Researcher: The target is a DegV family protein from Eisenbergiella porci, possibly a single domain of it, and the binder is a 76-residue minibinder.

The target sequence is MVVGSALNLKPILSVRYGEVRVAGLARGQKSAWDKVLKTIEKDGGMDKTRGYNIGFTGKKECVSGFEAFIKEHFDAEYKKTVPVGSVIGVHVGPGANAVAVFLN

The starting design is NEEELSPETLELVRQMIERMRQSLQEAVREAIEEGRANEEIFGNFDEEQPDIFQNKNKLKAYFVPPLSPKLVVSSQ

A model of the two together, with the target as the first chain:
């Protein structure tokens, strides 16, 4: 069994059409959100002309911090915040944060 | 802070993450086959744009799920 310090671990998963990858593992929310930004850059950077969506599972309140963080760091149009579809959402569990972008 | 996980604990965490990745991969495959991927995964991203499905490899979502509470172990 895993000790209590693992409670703060946050995986980062990336999903493109057809492929799911583990993009990283971070300790704590801030580090995980930073890694999302870095992973987007590694993937080629977001196309700022198309904007972005924010997603969540479970209660919408769980995404408010992430939403503020993304809006602070993206120089692009916020489109909407929506729940991840329930079929997909059960596989990541409640309380997940997500952002969808179009890459360059 | 700089608490390090043991190699054994880190391996368990990686295995749990890989199980989540595989489970999600299967759900994503099904959503694509049923034509629900943009709705379920990407929030109906920019579906008015004529080239969005011609450039599907450019549409990407990034998830930060919580790790399972079962990963938290009562101390010995």
């Amino acid at each position: 069994m895993v000790v209590g310090s693992a409670l703060n671990l946050k995986p980062i998963l990336s999903v493109r059409y057809g492929e799911v990858r583990v993009a990283g593992l971070a300790r704590g929310q801030k580090s995980a959100w930073d890694k999302v930004l870095k992973t987007i850059e590694k993937d080629g950077g977001m196309d700022k002309t198309r904007g972005y969506n924010i997603g969540f599972t479970g209660k919408k309140e769980c995404v408010s911090g992430f939403e503020a963080f993304i809006k602070e760091h993206f120089d692009a149009e916020y489109k909407k915040t929506v729940p991840v579809g329930s079929v997909i959402g059960v596989h990541v569990g409640p309380g997940a944060n997500a952002v969808a972008v179009f890459l360059n | 802070n700089e608490e390090e996980l043991s190699p054994e604990t880190l391996e368990l965490v990686r295995q749990m993450i890989e199980r989540m990745r595989q489970s999600l991969q299967e759900a994503v495959r099904e959503a694509i086959e049923e034509g629900r991927a943009n709705e379920e995964i990407f929030g109906n991203f920019d579906e008015e744009q004529p080239d969005i499905f011609q450039n599907k490899n450019k549409l990407k979502a990034y998830f930060v799920p919580p790790l399972s509470p079962k990963l938290v172990v009562s101390s010995q």

How does it sit?

Modeller: Every structure and binding outcome here is a prediction, with nothing measured. Binder residues 59 to 65 form a strand between two target strands, hydrogen bonding to the backbone of L13 and V15 on one side and N97, V99 and V101 on the other. The binder's first helix lies across target L9, V20, V22 and H91, while its second helix and the following loop run from target I88 to F102. This design is the first baseline.

Researcher: What does K60A do? In the binder strand, K60 forms a salt bridge with target D43 and touches S14, R16 and L103.

Modeller: Predicted affinity is essentially unchanged, so the baseline stays. Alanine loses the salt bridge but keeps the L103 contact and the backbone bond to target V101. The charge pair appears dispensable.

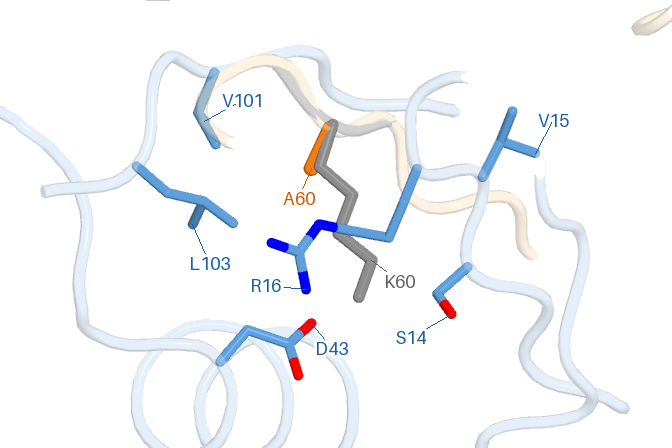
K60A near target R16, D43, V101 and L103, with the old side chain gray, the new one orange and target residues blue. In every panel, a dashed line is a polar contact in that particular model; only those that persist from model to model count as bonds in the text.

Researcher: And R21Y/L24Q/A37L? In the first helix, binder R21 bonds to the backbone of target V20 and lies against R21 and V22, while L24 touches target V20, H91 and V92. A37, in the second helix, meets target Y17.

Modeller: Predicted affinity falls sharply. Y21 touches target L13 and loses the backbone bond, Q24 hydrogen bonds to H91 but leaves both valines, and L37 still meets Y17. Losing that bond and putting a polar amide in a greasy patch could both hurt, though neither is isolated.

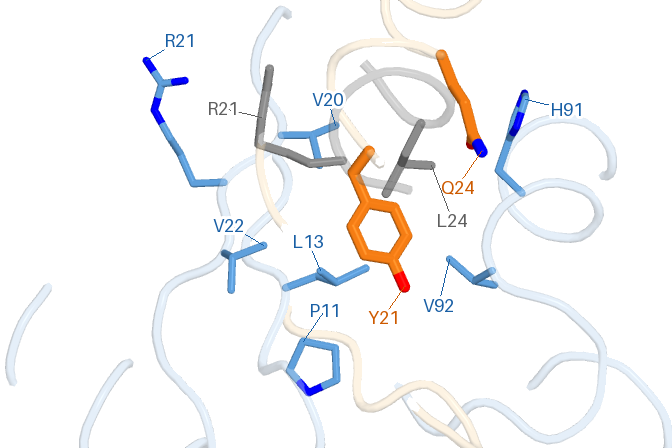
R21Y and L24Q beside target L13, V20, V22, H91 and V92.

Researcher: What about I41L/D46N/Y62W? Binder I41 touches target V15 and I88, and loop residue D46 grazes R50 and K79. The strand's Y62 sits among target S14, V36, T39, I40 and V99 and hydrogen bonds to D43.

Modeller: This mutant is predicted to destabilize the complex. L41 keeps the same partners, N46 has no lasting contact, and W62 bonds to target T39 instead of D43. Binder G43 also loses its backbone bonds to target N53 and K80. Tryptophan may be too bulky here, but the other edits could contribute.

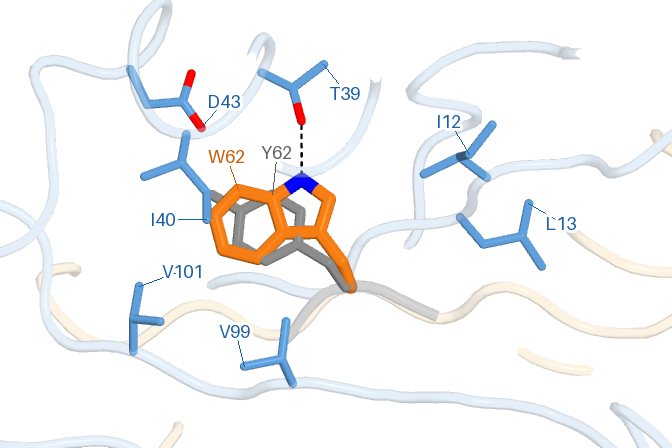
Y62W among target T39, I40, D43, V99 and V101.

Researcher: How does N57S fare? That binder loop residue only brushes target R16.

Modeller: Predicted affinity holds level. S57 gains a backbone bond to target Y17, while binder D51 loses its salt bridge to target R50. These may offset each other.

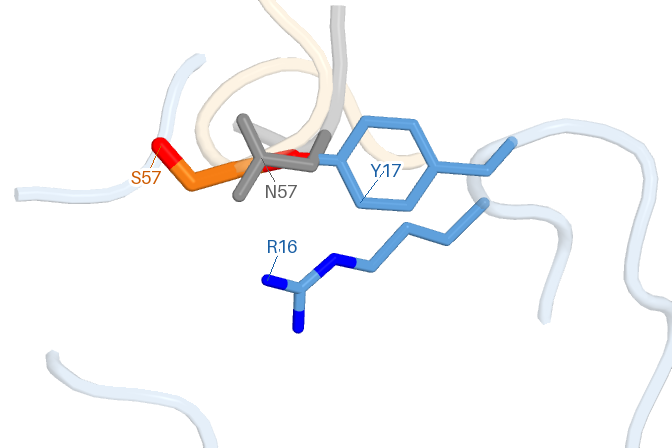
N57S beside target R16 and Y17.

Researcher: Take A31L/A37R/F63Y. Binder A31 is just within reach of target I88, A37 touches Y17, and the strand's F63 lies against V15, V84 and A98.

Modeller: Predicted affinity falls. L31 reaches target V87 and I88, R37 loses Y17, and Y63 keeps its neighbours and adds I88. Binder E40 loses its backbone bond to target G85. A hydroxyl may suit the nonpolar surroundings of position 63 poorly, but the blame cannot be assigned to one edit.

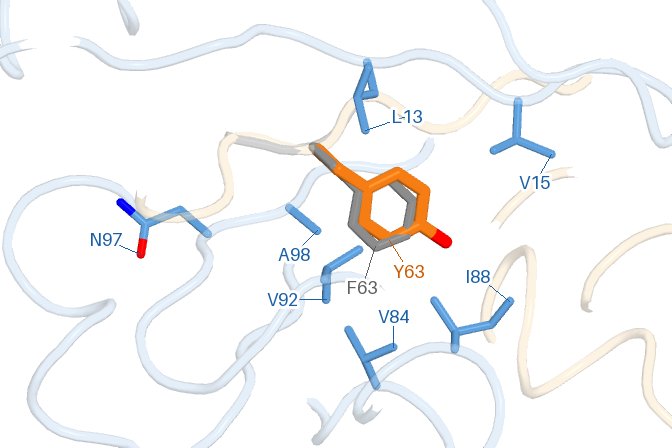
F63Y among target V15, V84, I88 and A98.

Researcher: What happens with V64S? In the binder strand, V64 touches target K10 and pairs with the backbone of N97.

Modeller: The modelled complex is about as stable as before. Serine gives up K10 but retains the pairing, suggesting that the backbone matters more here than valine's side chain.

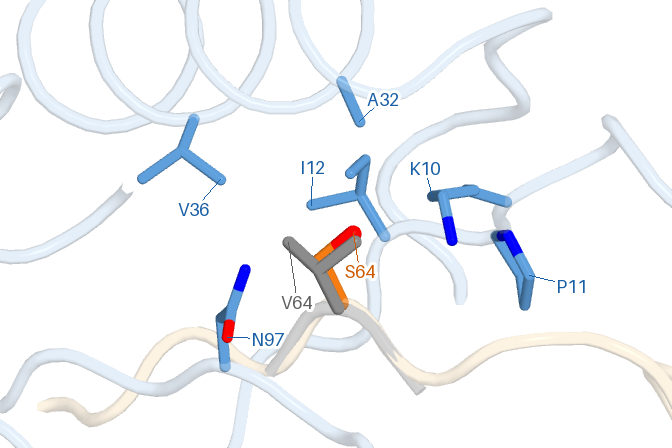
V64S near target K10, I12 and N97.

Researcher: And L5I, in the binder's opening loop, where leucine touches target S5, A6 and L9?

Modeller: There is no real change in predicted affinity. Isoleucine keeps S5 and L9 and trades A6 for R27, so either hydrophobic shape seems to serve.

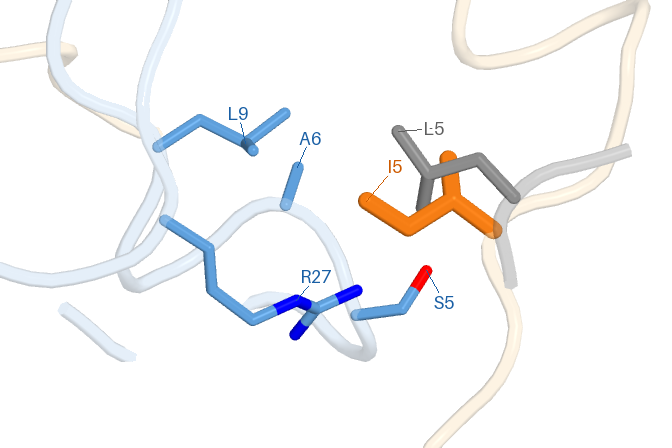
L5I beside target S5, A6, L9 and R27.

Researcher: E3K reverses a charge in that loop. Binder E3 makes a backbone hydrogen bond to target R27.

Modeller: Predicted affinity stays where it is. Lysine makes the same bond, which presumably does not depend on the side chain's charge.

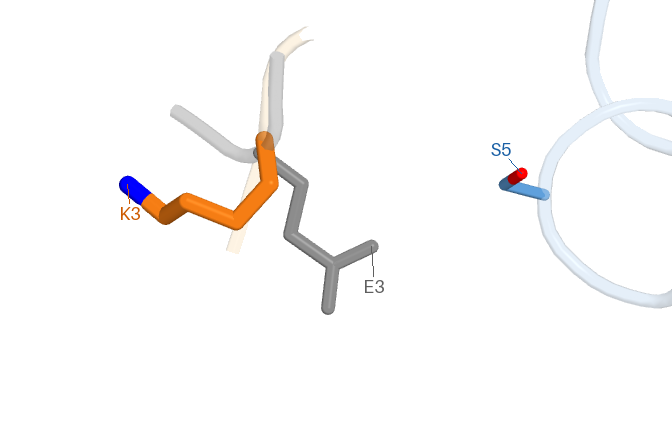
E3K near target S5.

Researcher: What of R21V/R36H/V64F? Binder R21 holds the backbone of target V20, R36 in the second helix skims V87, and V64 touches K10.

Modeller: These edits are predicted to destabilize the complex, and the binder settles differently. V21 touches only target V20, without the hydrogen bond, and H36 makes no stable contact. F64 reaches target I12, A32, W33, V36 and F66, yet binder V28 leaves target V15 and V20. The large ring may displace the binder, or the missing arginine bond may loosen its helix.

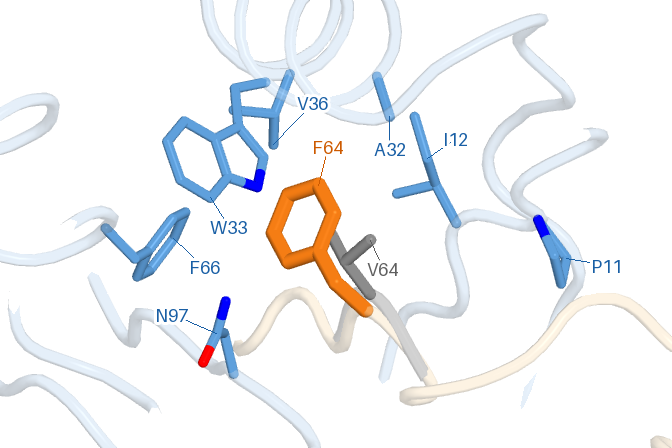
V64F among target I12, A32, W33, V36 and F66.

Researcher: How about K56S/Y62L/P65L? Binder K56, in a loop, rests against target Y17. Y62 bonds to target D43 amid V36, T39 and I40, and P65 ends the strand against P11 and V92.

Modeller: Predicted affinity rises, and this mutant becomes the baseline. S56 hardly reaches Y17. L62 loses the D43 bond but keeps V36, T39 and I40, a largely nonpolar site that should suit leucine. L65 touches target L13 and V92 and adds a backbone bond to P11, using an amide hydrogen that proline lacks. Extended strand pairing is a plausible reason, though the edits share the credit.

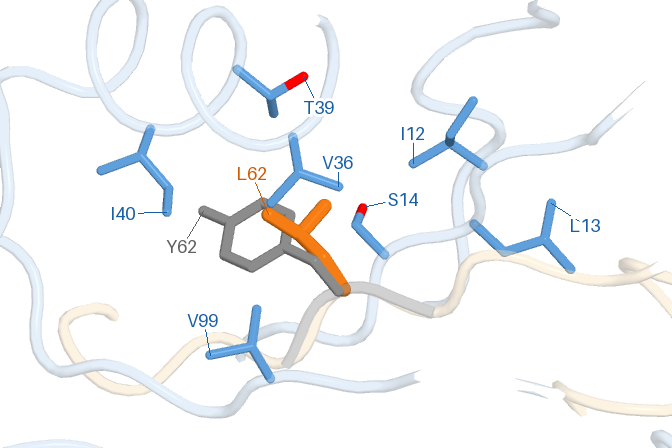
Y62L among target S14, V36, T39, I40 and V99.

Researcher: On that baseline, what does Q25I/A27V/E40H do? Binder Q25 bonds to the backbone of target G18 and V20, and A27 touches V87, I88 and H91. E40 pairs with the backbone of target G85 and bonds to that of S86, V87 and I88.

Modeller: It is predicted to destabilize the complex severely. I25 touches V20 but has no side-chain bonding group, V27 keeps the same neighbours, and H40 retains only the G85 bond. Glutamate probably caps the start of the target helix, where exposed backbone amides welcome a negative charge. Losing that cap and the glutamine bonds together could explain the drop.

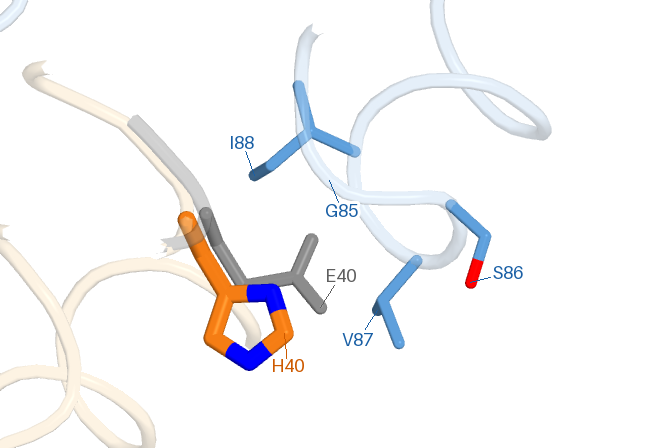
E40H beside target G85, S86, V87 and I88.

Researcher: And F42Y? In the binder's second helix, F42 touches target A100 and makes a backbone bond to N53.

Modeller: This edit is predicted to stabilize the complex, so it joins the baseline. Tyrosine keeps both interactions, and binder E47 gains a salt bridge to target R50. The hydroxyl has no evident partner, so the contacts do not clearly explain the gain.

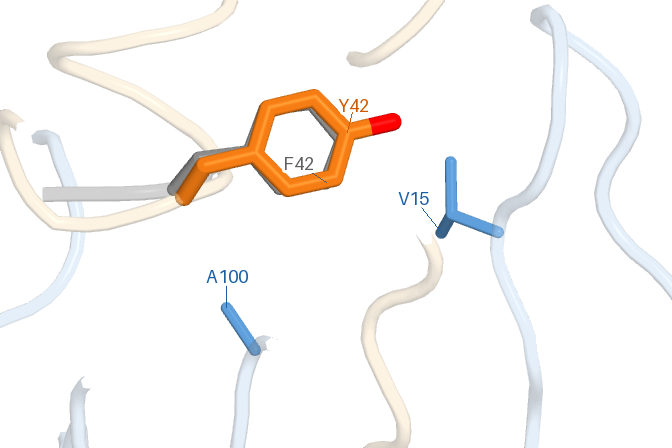
F42Y near target V15 and A100.

Researcher: What about E2L, near the binder's N terminus, where glutamate has no persistent target contact?

Modeller: Predicted affinity is much the same. Leucine reaches target L25, but a contact from a probably mobile end seems to add little.

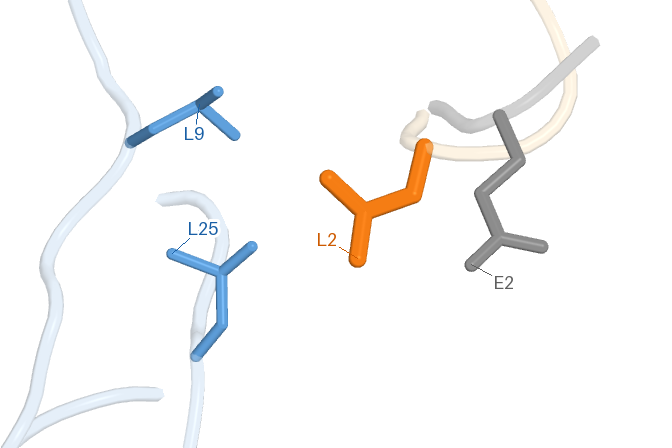
E2L near target L9 and L25.

Researcher: And Q49E? That binder loop residue has no regular partner on the target.

Modeller: The edit leaves predicted affinity about level. Glutamate finds no partner either, so its charge probably goes unused.

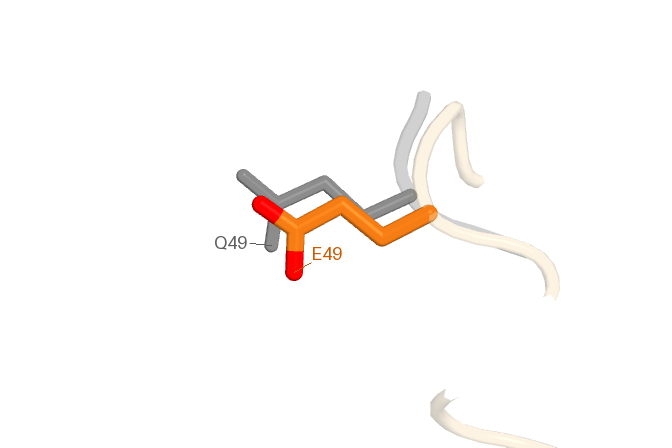
Q49E, with no target residue close enough to be drawn.

Researcher: Consider E30K/F45W/V64I. Binder E30 grazes target V87, the loop's F45 lies over G51, Y52, N53, A100 and F102, and V64 touches K10.

Modeller: Predicted affinity neither rises nor falls appreciably. K30 touches V87, W45 trades A100 for R50, and I64 adds target A32, V36 and F66. The larger side chains seem to fit, with no net benefit as a group.

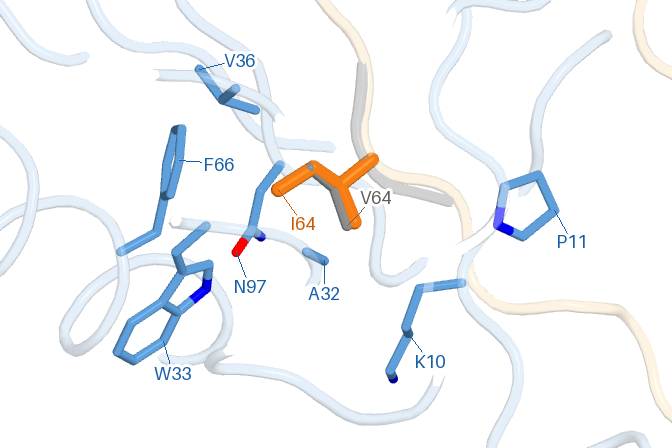
V64I among target K10, A32, V36 and F66.

Researcher: What does V72F do? In the binder's C-terminal helix, V72 touches target V2.

Modeller: Modelled stability is effectively unchanged. The ring keeps V2 and adds target A6, but this peripheral patch may be too exposed to reward it.

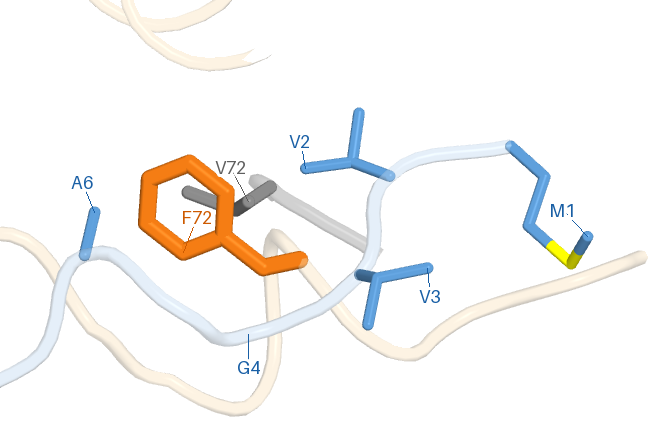
V72F beside target V2, V3 and A6.

Researcher: And L65Q? Binder L65 touches target L13 and V92 and pairs with the backbone of P11.

Modeller: Predicted affinity holds steady, and leucine stays in the baseline. Glutamine loses L13 but keeps V92 and the P11 bond. Any advantage over proline here therefore probably comes from the backbone.

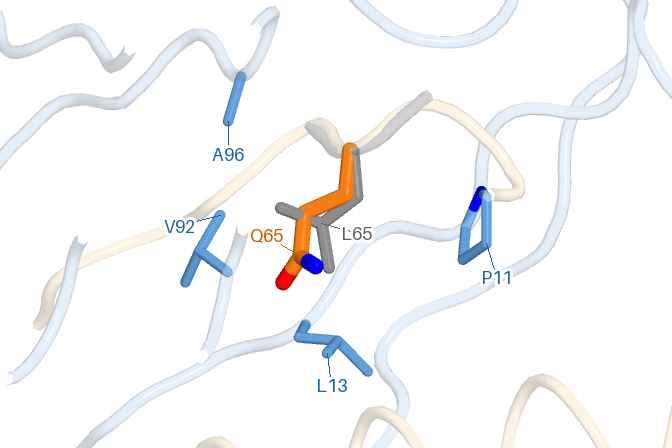
L65Q among target P11, L13 and V92.

Researcher: How does R21H/E40R/E47M fare? Binder R21 bonds to the backbone of target V20, E40 to that of G85 through I88, and E47 pairs with target R50.

Modeller: Predicted affinity falls steeply. H21 keeps the V20 bond. R40 makes only backbone-to-backbone bonds, to S86 and V87, while M47 swaps the salt bridge for contacts with target Y52, N53, A100 and F102. A positive charge should suit the helix start poorly, consistent with the E40H mutant, though neither isolates position 40.

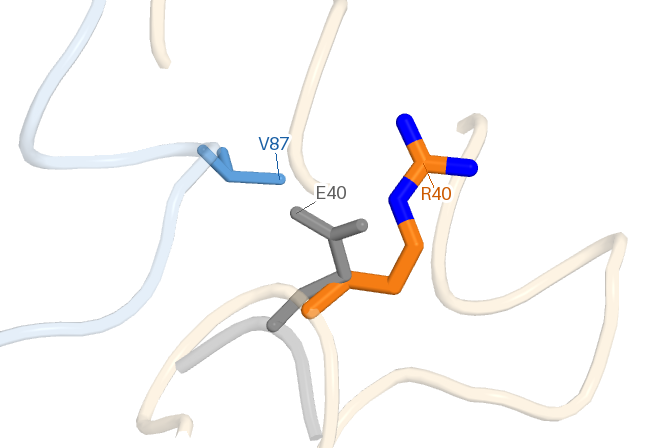
E40R near target V87, with the old binder laid onto the new pose.

Researcher: What about A61F? In the binder strand, A61 pairs with the backbone of target V15.

Modeller: The edit is predicted to destabilize the complex. Phenylalanine keeps the pairing and touches target V15, A98, V99 and A100. However, binder I41 loses V15, and binder Y42 and F45 lose A100. The ring probably crowds out its own neighbours.

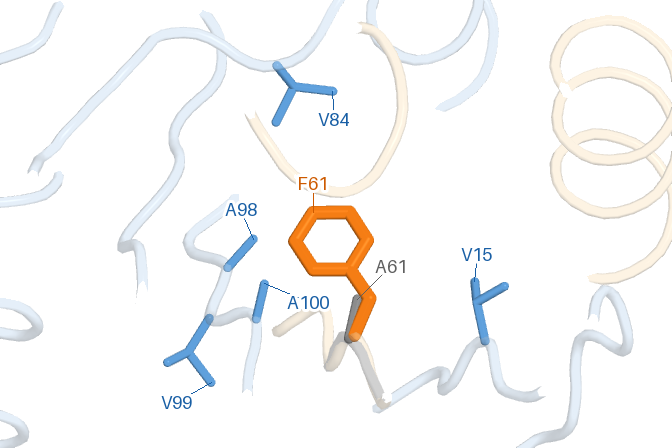
A61F among target V15, A98, V99 and A100.

Researcher: Which design comes out best overall?

Modeller: The one carrying F42Y/K56S/Y62L/P65L, with higher predicted affinity than the start and a confidently modelled interface.

Its sequence is NEEELSPETLELVRQMIERMRQSLQEAVREAIEEGRANEEIYGNFDEEQPDIFQNSNKLKALFVLPLSPKLVVSSQ

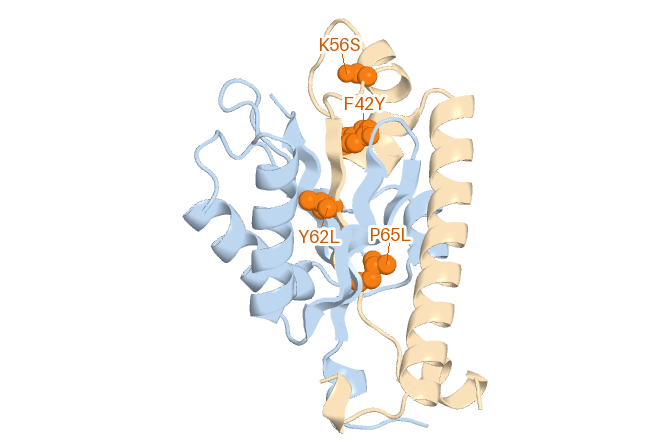
The final complex, with the target pale blue, the binder pale orange and side chains that differ from the start as orange spheres.

Researcher: So what does this target want from a binder?

Modeller: The predictions favor a strand at binder positions 60 to 65, paired with the target on both sides and ending in a residue that can donate a backbone bond to target P11. They favor small alanine at 61 and tyrosine over phenylalanine at 42, each supported by a single-edit mutant. Leucine at 62 and phenylalanine at 63 suit their mostly nonpolar sites, while 64 accepts serine, valine or isoleucine.

On evidence from combined edits only, they also favor E40 capping the target helix at S86 to I88, R21 and Q25 bonding to the backbone around target V20, and a hydrophobic residue at 24.

Avoid a large ring at 61, and be wary of tryptophan at 62, phenylalanine at 64 or losing glutamate at 40. The tested changes near the binder's ends and the salt bridge from binder K60 make little predicted difference. Extra contacts alone are a poor guide, especially when they displace existing ones.